# Designing a minibinder for FlgF

The target is the flagellar basal-body rod protein FlgF from Alphaproteobacteria.

Target sequence: MENTSYIAMSRQAALRRSMDIVANNIANANTPAFKAERMVFQEYLAKPTKDEKLSFVEDVGTARDLSSGPLTTTGNDFDIALSDEGYFVVDSPLGERYTRHGRFQLDANGQLVTGSGYPVQGQAGPINIPEDGGRISIAGDGTVSNDDGILGKLQVVTFEDEQKLRKAANGLFIADPDMNPQQVAQPSMMQGMIEESNVQAVLELTRMMDINRAHESVAKLIQREDDRIKDMIDKLGRAPQG

Starting binder sequence: SKLKLSKSELKFMQLFFVKTVTKRFENYGDDLDDDFPRNLVKQFSEAGFDLDVDEDLAFAKKVLKELKERYKR

In silico complex, binder last:
């Protein structure tokens, strides 16, 4: 087996992974608070002989660009953007989840929920907003109030290593049991705003085209190898098949 | 100016639409905004791709509809 064929298959696998990452970024370019993803590589060298080196790429995972996306005014009282690091805490049927996606709404019981209907957690539990209390105000520290007084305070947590958070459905994250969410004593947030994705759509689409061109180049190499194999099979004296 | 796409690049763009819509559906399922296909086509157009907006939008909507039917929730 030629080293060229093995290197080509390794590159094709890496290009497929890169394409999946770019597709995911583009799929979420308009998802509030989405963090662009990048493939993490580790190059290693193999020395099959004293004078020969082969360079291989090891895919060691995916990292998120944790930089903040732009904040945009929406004018919706239930849209909340975190100005600093941290995550809102959400109570899902499968356990506690975390999100920076601050597009919230009220359910039929007046409870503050995500778009999926999961209760958003205050420091003392879910936040209920009475219908007769007037418009709500959310202070920069997360204090939720109406005309009658304080209704609760939004819980915000951080993690020592945010890259270890696992993705869940609906823009939520899961912390493994050994991760300890750390309460943010003085959170910073802005009512009537949403954090946009930090995906740069033009850059991602440019990468998509670059990946496609690289993939076509690798596919042509593999096709030439397949054609060589077909030619060798035909030359082995087998009767033609129609 | 718009990017002019070859026939092979147009075919790749359709495959990329399928991949992108599939990724979005896997992450959001029935919570997916029905405007996602239009937003996707808009992103390509804003990046300078020379699209047939009506045809490409119809294709993206068809992919989303088939995914929803396959994975009813």
């Amino acid at each position: 087996m030629e080293n060229t064929s093995y290197i080509a298959m390794s590159r094709q696998a890496a290009l497929r992974r890169s394409m999946d990452i770019v597709a995911n970024n583009i799929a979420n370019a308009n998802t509030p608070a989405f963090k662009a993803e990048r493939m993490v590589f580790q190059e290693y060298l193999a020395k099959p002989t004293k004078d020969e080196k082969l360079s291989f790429v090891e895919d060691v995972g995916t990292a998120r660009d944790l930089s903040s996306g732009p904040l945009t005014t929406t004018g919706n009282d239930f849209d909340i953007a975190l100005s600093d690091e941290g995550y809102f805490v959400v109570d899902s049927p499968l356990g506690e989840r975390y999100t920076r996606h601050g597009r919230f709404q009220l359910d039929a019981n007046g409870q503050l929920v995500t778009g999926s209907g999961y209760p958003v957690q205050g420091q003392a539990g879910p936040i209920n907003i009475p219908e007769d209390g007037g418009r709500i105000s959310i202070a920069g520290d997360g204090t939720v109030s109406n005309d009658d007084g304080i209704l609760g305070k939004l819980q915000v947590v951080t993690f020592e290593d945010e890259q270890k958070l696992r993705k869940a459905a609906n823009g939520l994250f899961i912390a493994d049991p050994d991760m300890n969410p750390q309460q943010v004593a003085q959170p910073s947030m802005m009512q009537g705003m949403i954090e946009e994705s930090n995906v740069q759509a033009v850059l991602e689409l440019t990468r998509m085209m670059d990946i496609n061109r690289a993939h076509e180049s690798v596919a042509k190499l593999i096709q030439r190898e397949d054609d060589r194999i077909k030619d060798m099979i035909d030359k082995l004296g087998r009767a033609p098949q129609g | 100016s718009k990017l002019k796409l070859s026939k092979s690049e147009l075919k790749f763009m359709q495959l990329f639409f399928v991949k992108t819509v599939t990724k979005r559906f896997e992450n959001y399922g029935d919570d997916l905004d029905d405007d996602f296909p239009r937003n996707l086509v808009k992103q390509f157009s804003e990046a300078g791709f020379d699209l047939d907006v009506d045809e490409d939008l119809a294709f993206a909507k068809k992919v989303l509809k088939e995914l929803k039917e396959r994975y009813k929730r």

Every structure and outcome here is a computer prediction, not a laboratory measurement.

Design 1. Is T20V predicted to be an improvement or a regression in binding over the starting design? Result: An improvement. In the binder's first helix, Thr20 rests against the target's Ile26 and Ala27. Val20 keeps that contact and also reaches Ala23. Valine is about the size of threonine but has a methyl in place of the hydroxyl, which probably suits this nonpolar patch. T20V is carried forward.

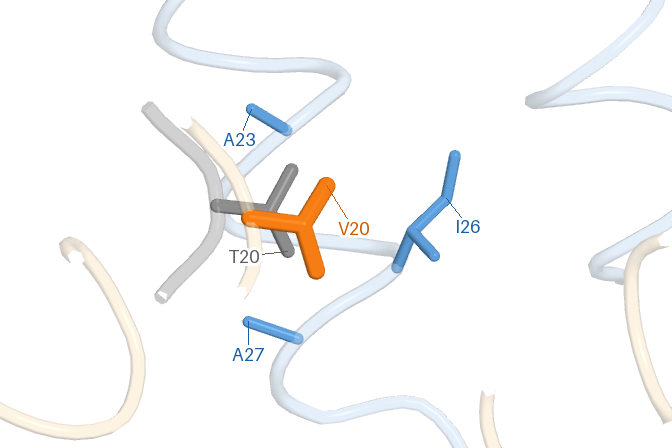
T20V beside target Ala23, Ile26 and Ala27, with the old side chain in gray, the new one in orange and the target's residues in blue. Dashes in these pictures mark polar contacts in a single prediction; the text goes by what most predictions agree on, which may be fewer bonds.

Design 2. Could R24Q give the binder a tighter predicted hold than the best design so far? Result: No, a looser one. Arg24, in the first helix, lies against the target's Ala27 and hydrogen-bonds to its backbone and to Thr31. The shorter, uncharged Gln24 keeps only the Ala27 contacts. Meanwhile, binder Asn27 and Tyr28 gain hydrogen bonds to target Asn28 and Thr31, respectively, so the contacts do not clearly explain the decline. Arg24 stays.

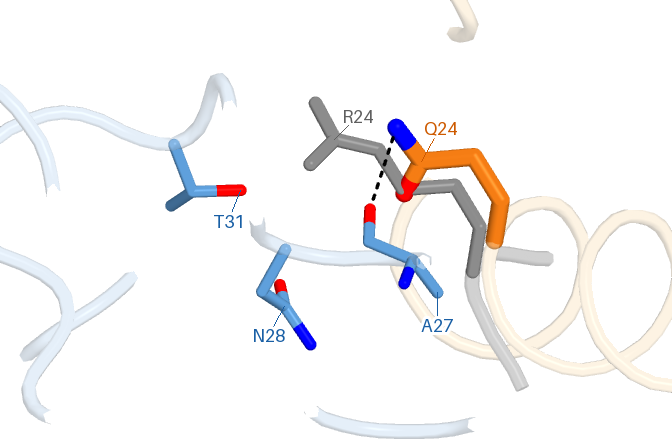
R24Q with target Ala27, Asn28 and Thr31.

Design 3. Does the L40H variant hold the target more tightly in the model? Result: Seemingly not; its predicted grip loosens greatly. Leu40, in the binder's second helix, only grazes the target's Ile26, and with histidine there the binder has no reliable placement. A polar ring may disturb nonpolar packing that supports the binding face, though there are no new contacts to confirm this. Leu40 stays.

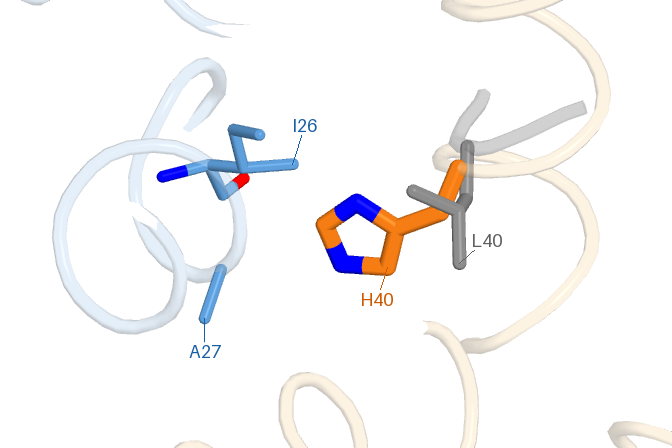
L40H with target Ile26 and Ala27.

Design 4. How is Q43M expected to alter the interaction with the target? Result: The predicted interaction is enhanced. Gln43, in the second helix, touches the target's Ala201. Met43 keeps that contact and adds Ile26 and the loop residue Ala29. A flexible, nonpolar side chain plausibly fits among these hydrophobic neighbours better than an amide does. Q43M joins T20V in the best design so far.

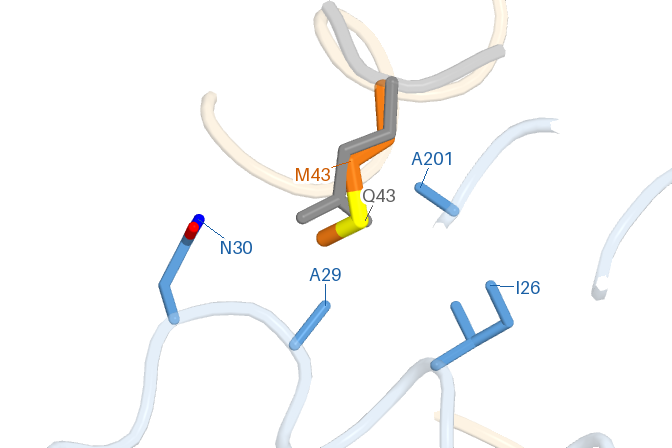
Q43M with target Ile26, Ala29, Asn30 and Ala201.

Design 5. Is it true that F16L + F49L would impair predicted recognition of the target? Result: True. Phe16, in the first helix, covers the target's Met19, Val22, Ala23, Ile26 and Met208, and Leu16 loses Met19. Phe49, in a binder loop, covers the target's Leu205, Met208 and Met209, while Leu49 reaches only Leu205. Other contacts shift, including a new hydrogen bond from binder Ser8 to target Glu216. Leucine probably fills this broad surface less well than an aromatic ring, but neither change can be blamed alone. Both are dropped.

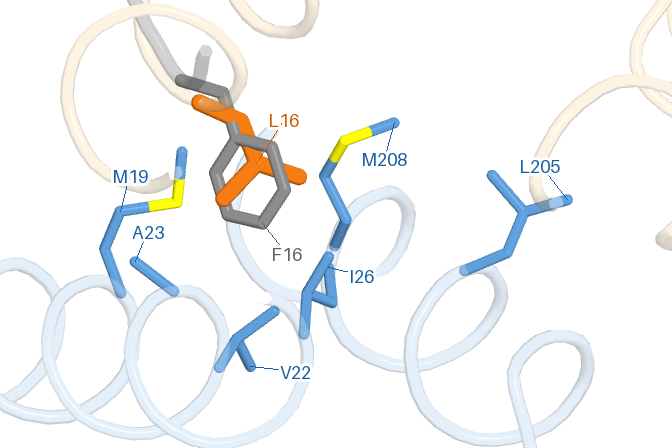
F16L with target Met19, Val22, Ala23, Ile26, Leu205 and Met208.

Design 6. Does F36Y favour or disfavour predicted binding? Result: It disfavours binding. Phe36, in the second helix, sits against the target's Ala27. Tyr36 trades that packing for a hydrogen bond to the same residue's backbone. The bond may not repay the lost nonpolar contact and the cost of taking a hydroxyl out of water. Phe36 stays.

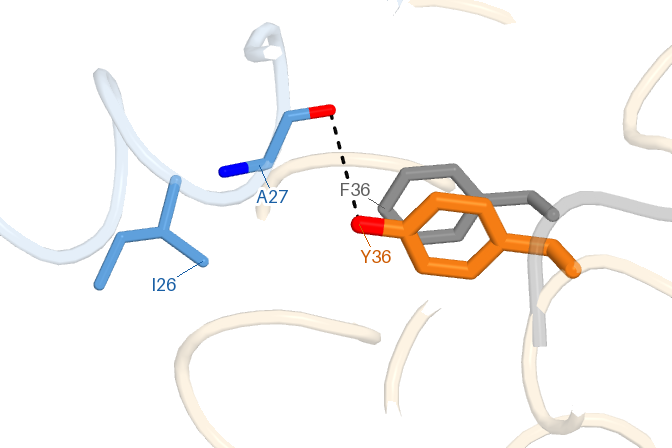
F36Y with target Ile26 and Ala27.

Design 7. In predicted binding, is R24V + N39E an improvement or a regression over the best design so far? Result: A large regression. Binder Arg24 bonds to the target's Ala27 backbone and Thr31, while Asn39, in the second helix, brushes the target's Asn30. After the changes, the complex cannot be modelled with confidence. Branched valine may sit poorly in the helix, or the new negative charge may be unwelcome, but the two effects cannot be separated. Neither change is kept.

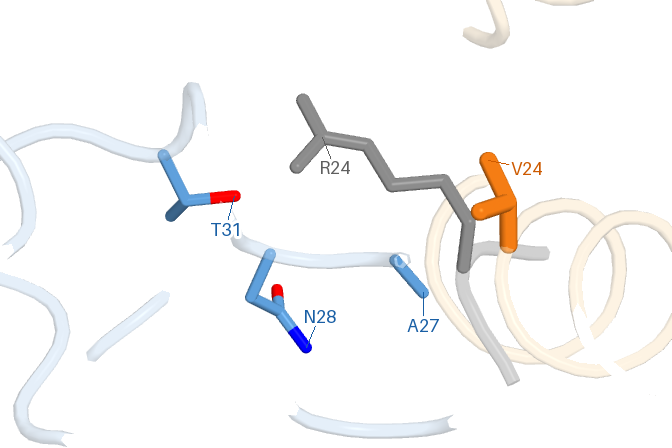
R24V with target Ala27, Asn28 and Thr31.

Design 8. Could T22S + M43Q + V63E + L67V tighten the predicted hold on the target? Result: No, the hold is looser. Returning binder position 43 to glutamine gives up the target's Ile26 and Ala29 and leaves only Ala201, undoing the gain of design 4. Position 22 in the first helix and positions 63 and 67 in the third make no lasting target contact before or after, although changing them could affect the fold. The whole set is dropped.

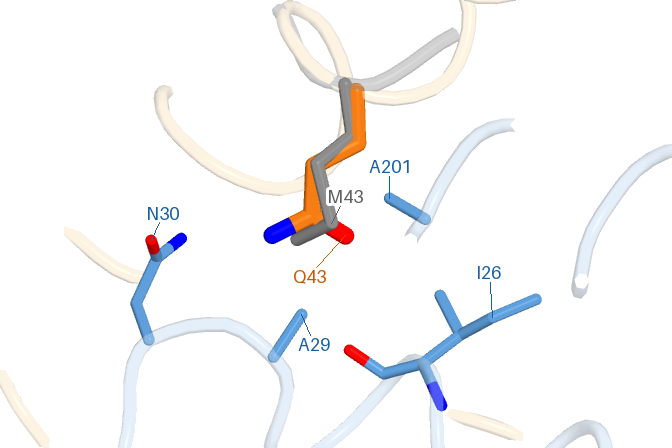
M43Q with target Ile26, Ala29, Asn30 and Ala201.

Design 9. Does the R24A + D31E variant grip the target more tightly in the model? Result: Seemingly yes. Binder Ala24 gives up arginine's hydrogen bonds and only grazes the target's Ala27. In a binder loop, Glu31 just reaches the target's Asn170, where Asp31 had no steady partner. These contacts do not explain the gain. Alanine may help by favouring the helix more than glutamine or valine does, but it is not tested alone. Arginine's bonds are evidently dispensable here, and both changes are carried forward.

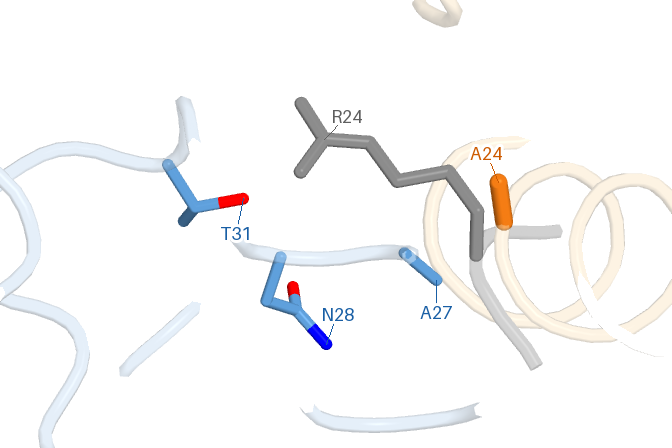
R24A with target Ala27, Asn28 and Thr31.

Design 10. What is F36L + F44M + A47T + F49L predicted to do to the interaction? Result: It greatly diminishes it. In the binder's second helix, Phe36 meets target Ala27, Phe44 meets Leu205 and Met208, and Ala47 meets Val202. The loop residue Phe49 covers target Leu205, Met208 and Met209. The variant has no dependable binding position. Removing these rings together probably strips away too much hydrophobic surface, and the polar threonine may add to the harm. None of the changes is kept.

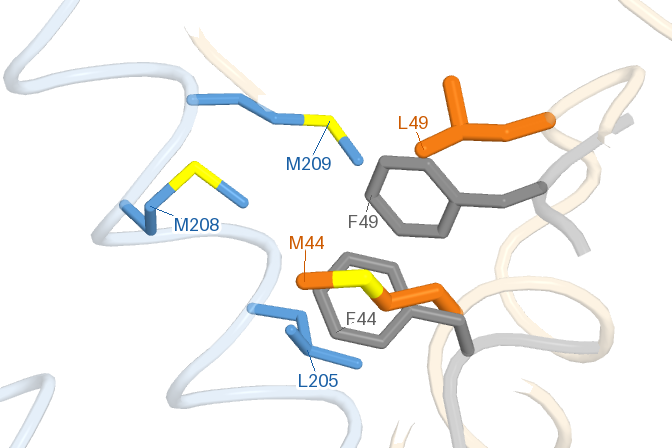
F49L and F44M with target Leu205, Met208 and Met209.

Design 11. True or false: F36Y, now made alongside Ala24 and Glu31, would impair predicted recognition? Result: True. As in design 6, the binder's tyrosine hydrogen-bonds to the backbone of target Ala27 and loses phenylalanine's packing against that residue. The repeat suggests that nonpolar contact is worth more at this spot than a hydrogen bond. Phe36 stays.

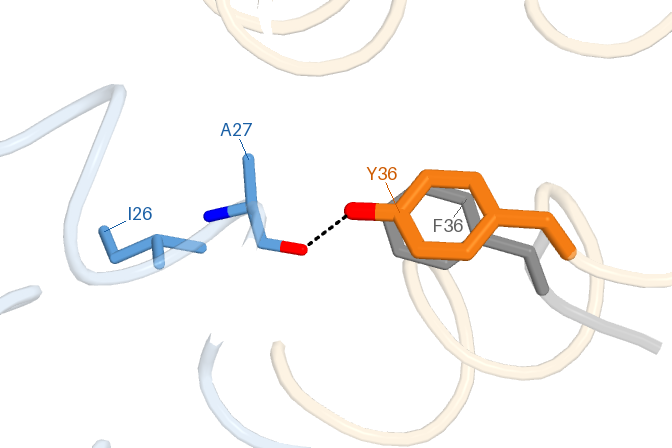
F36Y with target Ile26 and Ala27.

Design 12. Is E9L + F12Y + N27Q + Y28H expected to favour or disfavour binding? Result: It favours predicted binding. All these changes lie in the binder's first helix. Leu9 still touches the target's Met209 but loses glutamate's salt bridge to Arg213. Tyr12 keeps phenylalanine's contacts with target Met19, Met208 and Asn212 and adds a hydrogen bond to the Met208 backbone. Gln27 hydrogen-bonds to target Asn24 and Asn28, which Asn27 only brushed, whereas His28 loses tyrosine's bonds to target Asn28 and Thr31. Binder Ala47 also picks up target Leu205. The new bonds and packing may outweigh the losses, but no single change can take the credit. The set is carried forward.

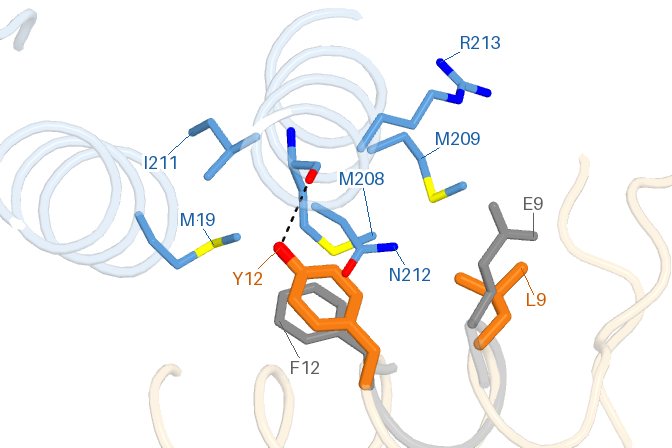
F12Y and E9L with target Met19, Met208, Met209, Ile211, Asn212 and Arg213.

Design 13. For predicted binding, is S8K an improvement or a regression over the best design so far? Result: Neither; it performs on par. Neither serine nor lysine at this first-helix position makes steady contact with the target, so the added charge probably just faces water. Ser8 stays.

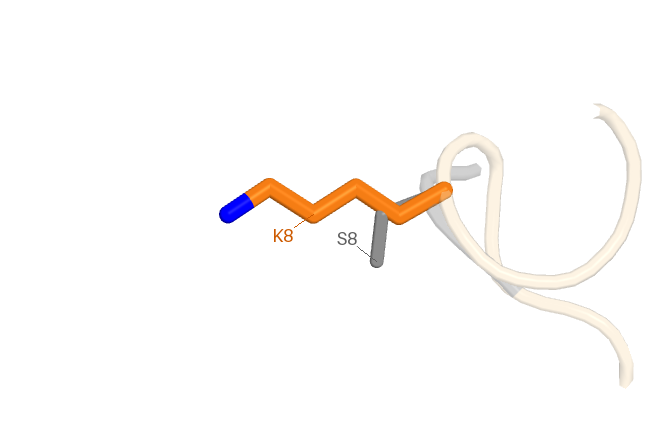
S8K, with no target residue close enough to be drawn.

Design 14. Could F16L + K19L + V20A + F49L give a tighter hold in the model? Result: No, a looser one. Binder Leu16 loses the target's Ile26 and Leu205. Leu19 loses lysine's salt bridge to target Asp20 and its contact with Met19. Of valine's target partners, Ala20 keeps only Ile26, and Leu49 again reaches only Leu205. Binder Ser8 and Tyr12 find new hydrogen bonds, but Tyr12 leaves target Met208. Thinner packing and the missing salt bridge are both plausible causes. The changes are dropped.

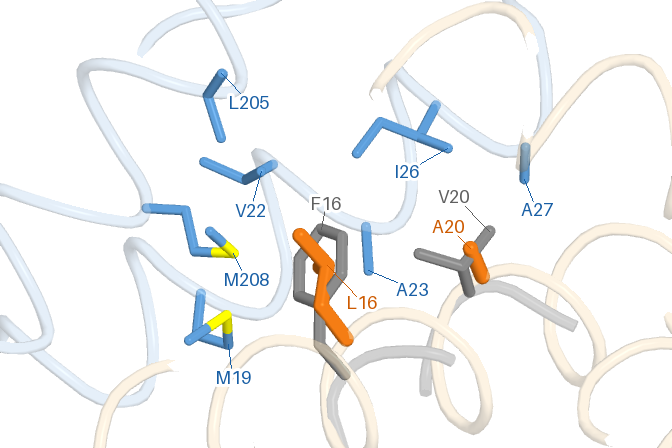
F16L and V20A with target Met19, Val22, Ala23, Ile26, Ala27, Leu205 and Met208.

Design 15. Is the K23Y + H28L + E31R + M43I variant predicted to hold on more tightly? Result: Seemingly not; its grip loosens sharply. Binder Lys23 lies along the target's Asp20, Ala23 and Asn24, and Met43 reaches Ile26, Ala29 and Ala201. Binder His28 and Glu31 touch the target only lightly. The variant finds no convincing placement, so the cause is uncertain. Losing a positive charge near target Asp20 could contribute, as could replacing methionine with shorter, branched isoleucine. None of the changes is kept.

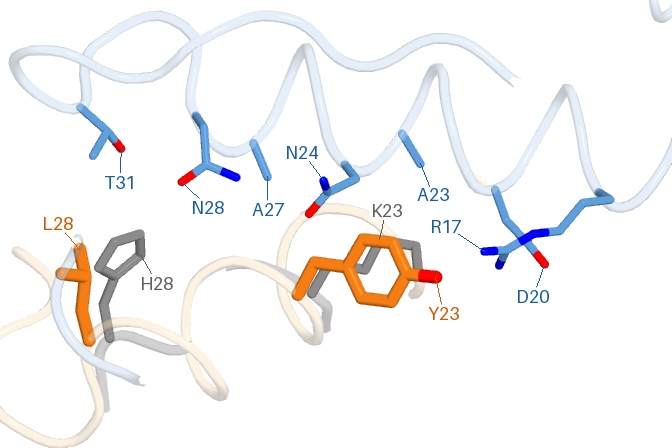
K23Y and H28L with target Arg17, Asp20, Ala23, Asn24, Ala27, Asn28 and Thr31.

Design 16. How does L3A + L9I + V20I + F36Y alter the modelled interaction? Result: It is greatly diminished. Ala3, in the binder's opening loop, loses leucine's contact with target Met209, which Ile9 still touches. Ile20 keeps valine's contacts and adds target Met208, while Tyr36 only skims target Ile26 and Ala27. Binder Tyr12 leaves target Met19 and Met208 and bonds to Glu216 instead. F36Y is unfavourable alone, and the larger Ile20 may push the helix out of position, but the blame cannot be divided. The set is dropped.

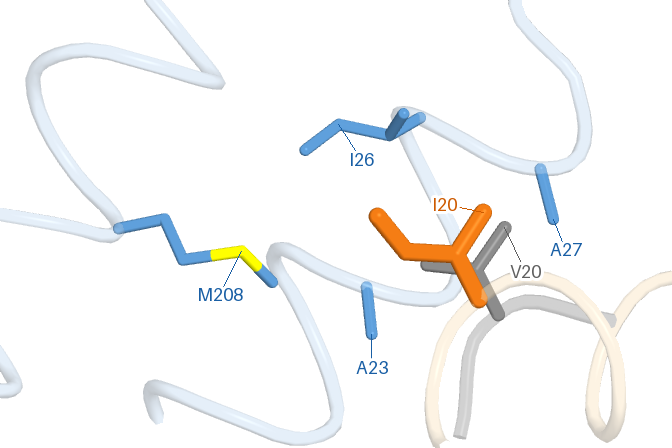
V20I with target Ala23, Ile26, Ala27 and Met208.

The best design overall is design 12, which carries E9L + F12Y + T20V + R24A + N27Q + Y28H + D31E + Q43M. It is predicted to bind far better than the starting design, and its interface is modelled with confidence.

Final binder sequence: SKLKLSKSLLKYMQLFFVKVVTKAFEQHGDELDDDFPRNLVKMFSEAGFDLDVDEDLAFAKKVLKELKERYKR

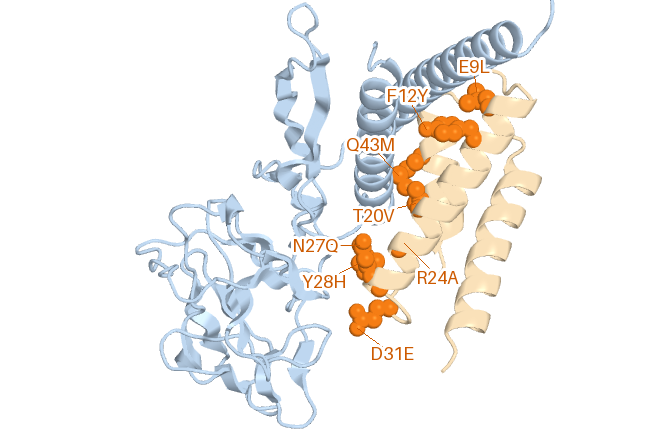
The whole final complex, with the target in pale blue, the binder in pale orange and the side chains that differ from the start as orange spheres.

The predictions favour a binder that covers the target's hydrophobic helical surface, from Met19 to Ala27 and from Ala201 to Met209. Aromatic side chains at binder positions 12, 16, 36, 44 and 49 carry much of that cover, with Leu3, Leu9 and Ala47 at its edges. The clearest single gains come from nonpolar replacements for polar residues: valine at 20 and methionine at 43. Along the polar rim, the best design places Lys19 and Lys23 by target Asp20 and Gln27 by target Asn24 and Asn28, and it has a small alanine at 24, though none of these is tested alone.

The predictions argue against histidine at binder position 40, glutamine at 24 and combinations that shrink the phenylalanines. They also disfavour buying a hydrogen bond at the cost of packing: tyrosine at 36 makes that trade and does worse, whereas tyrosine at 12, as part of a favourable set, adds its bond with the packing intact.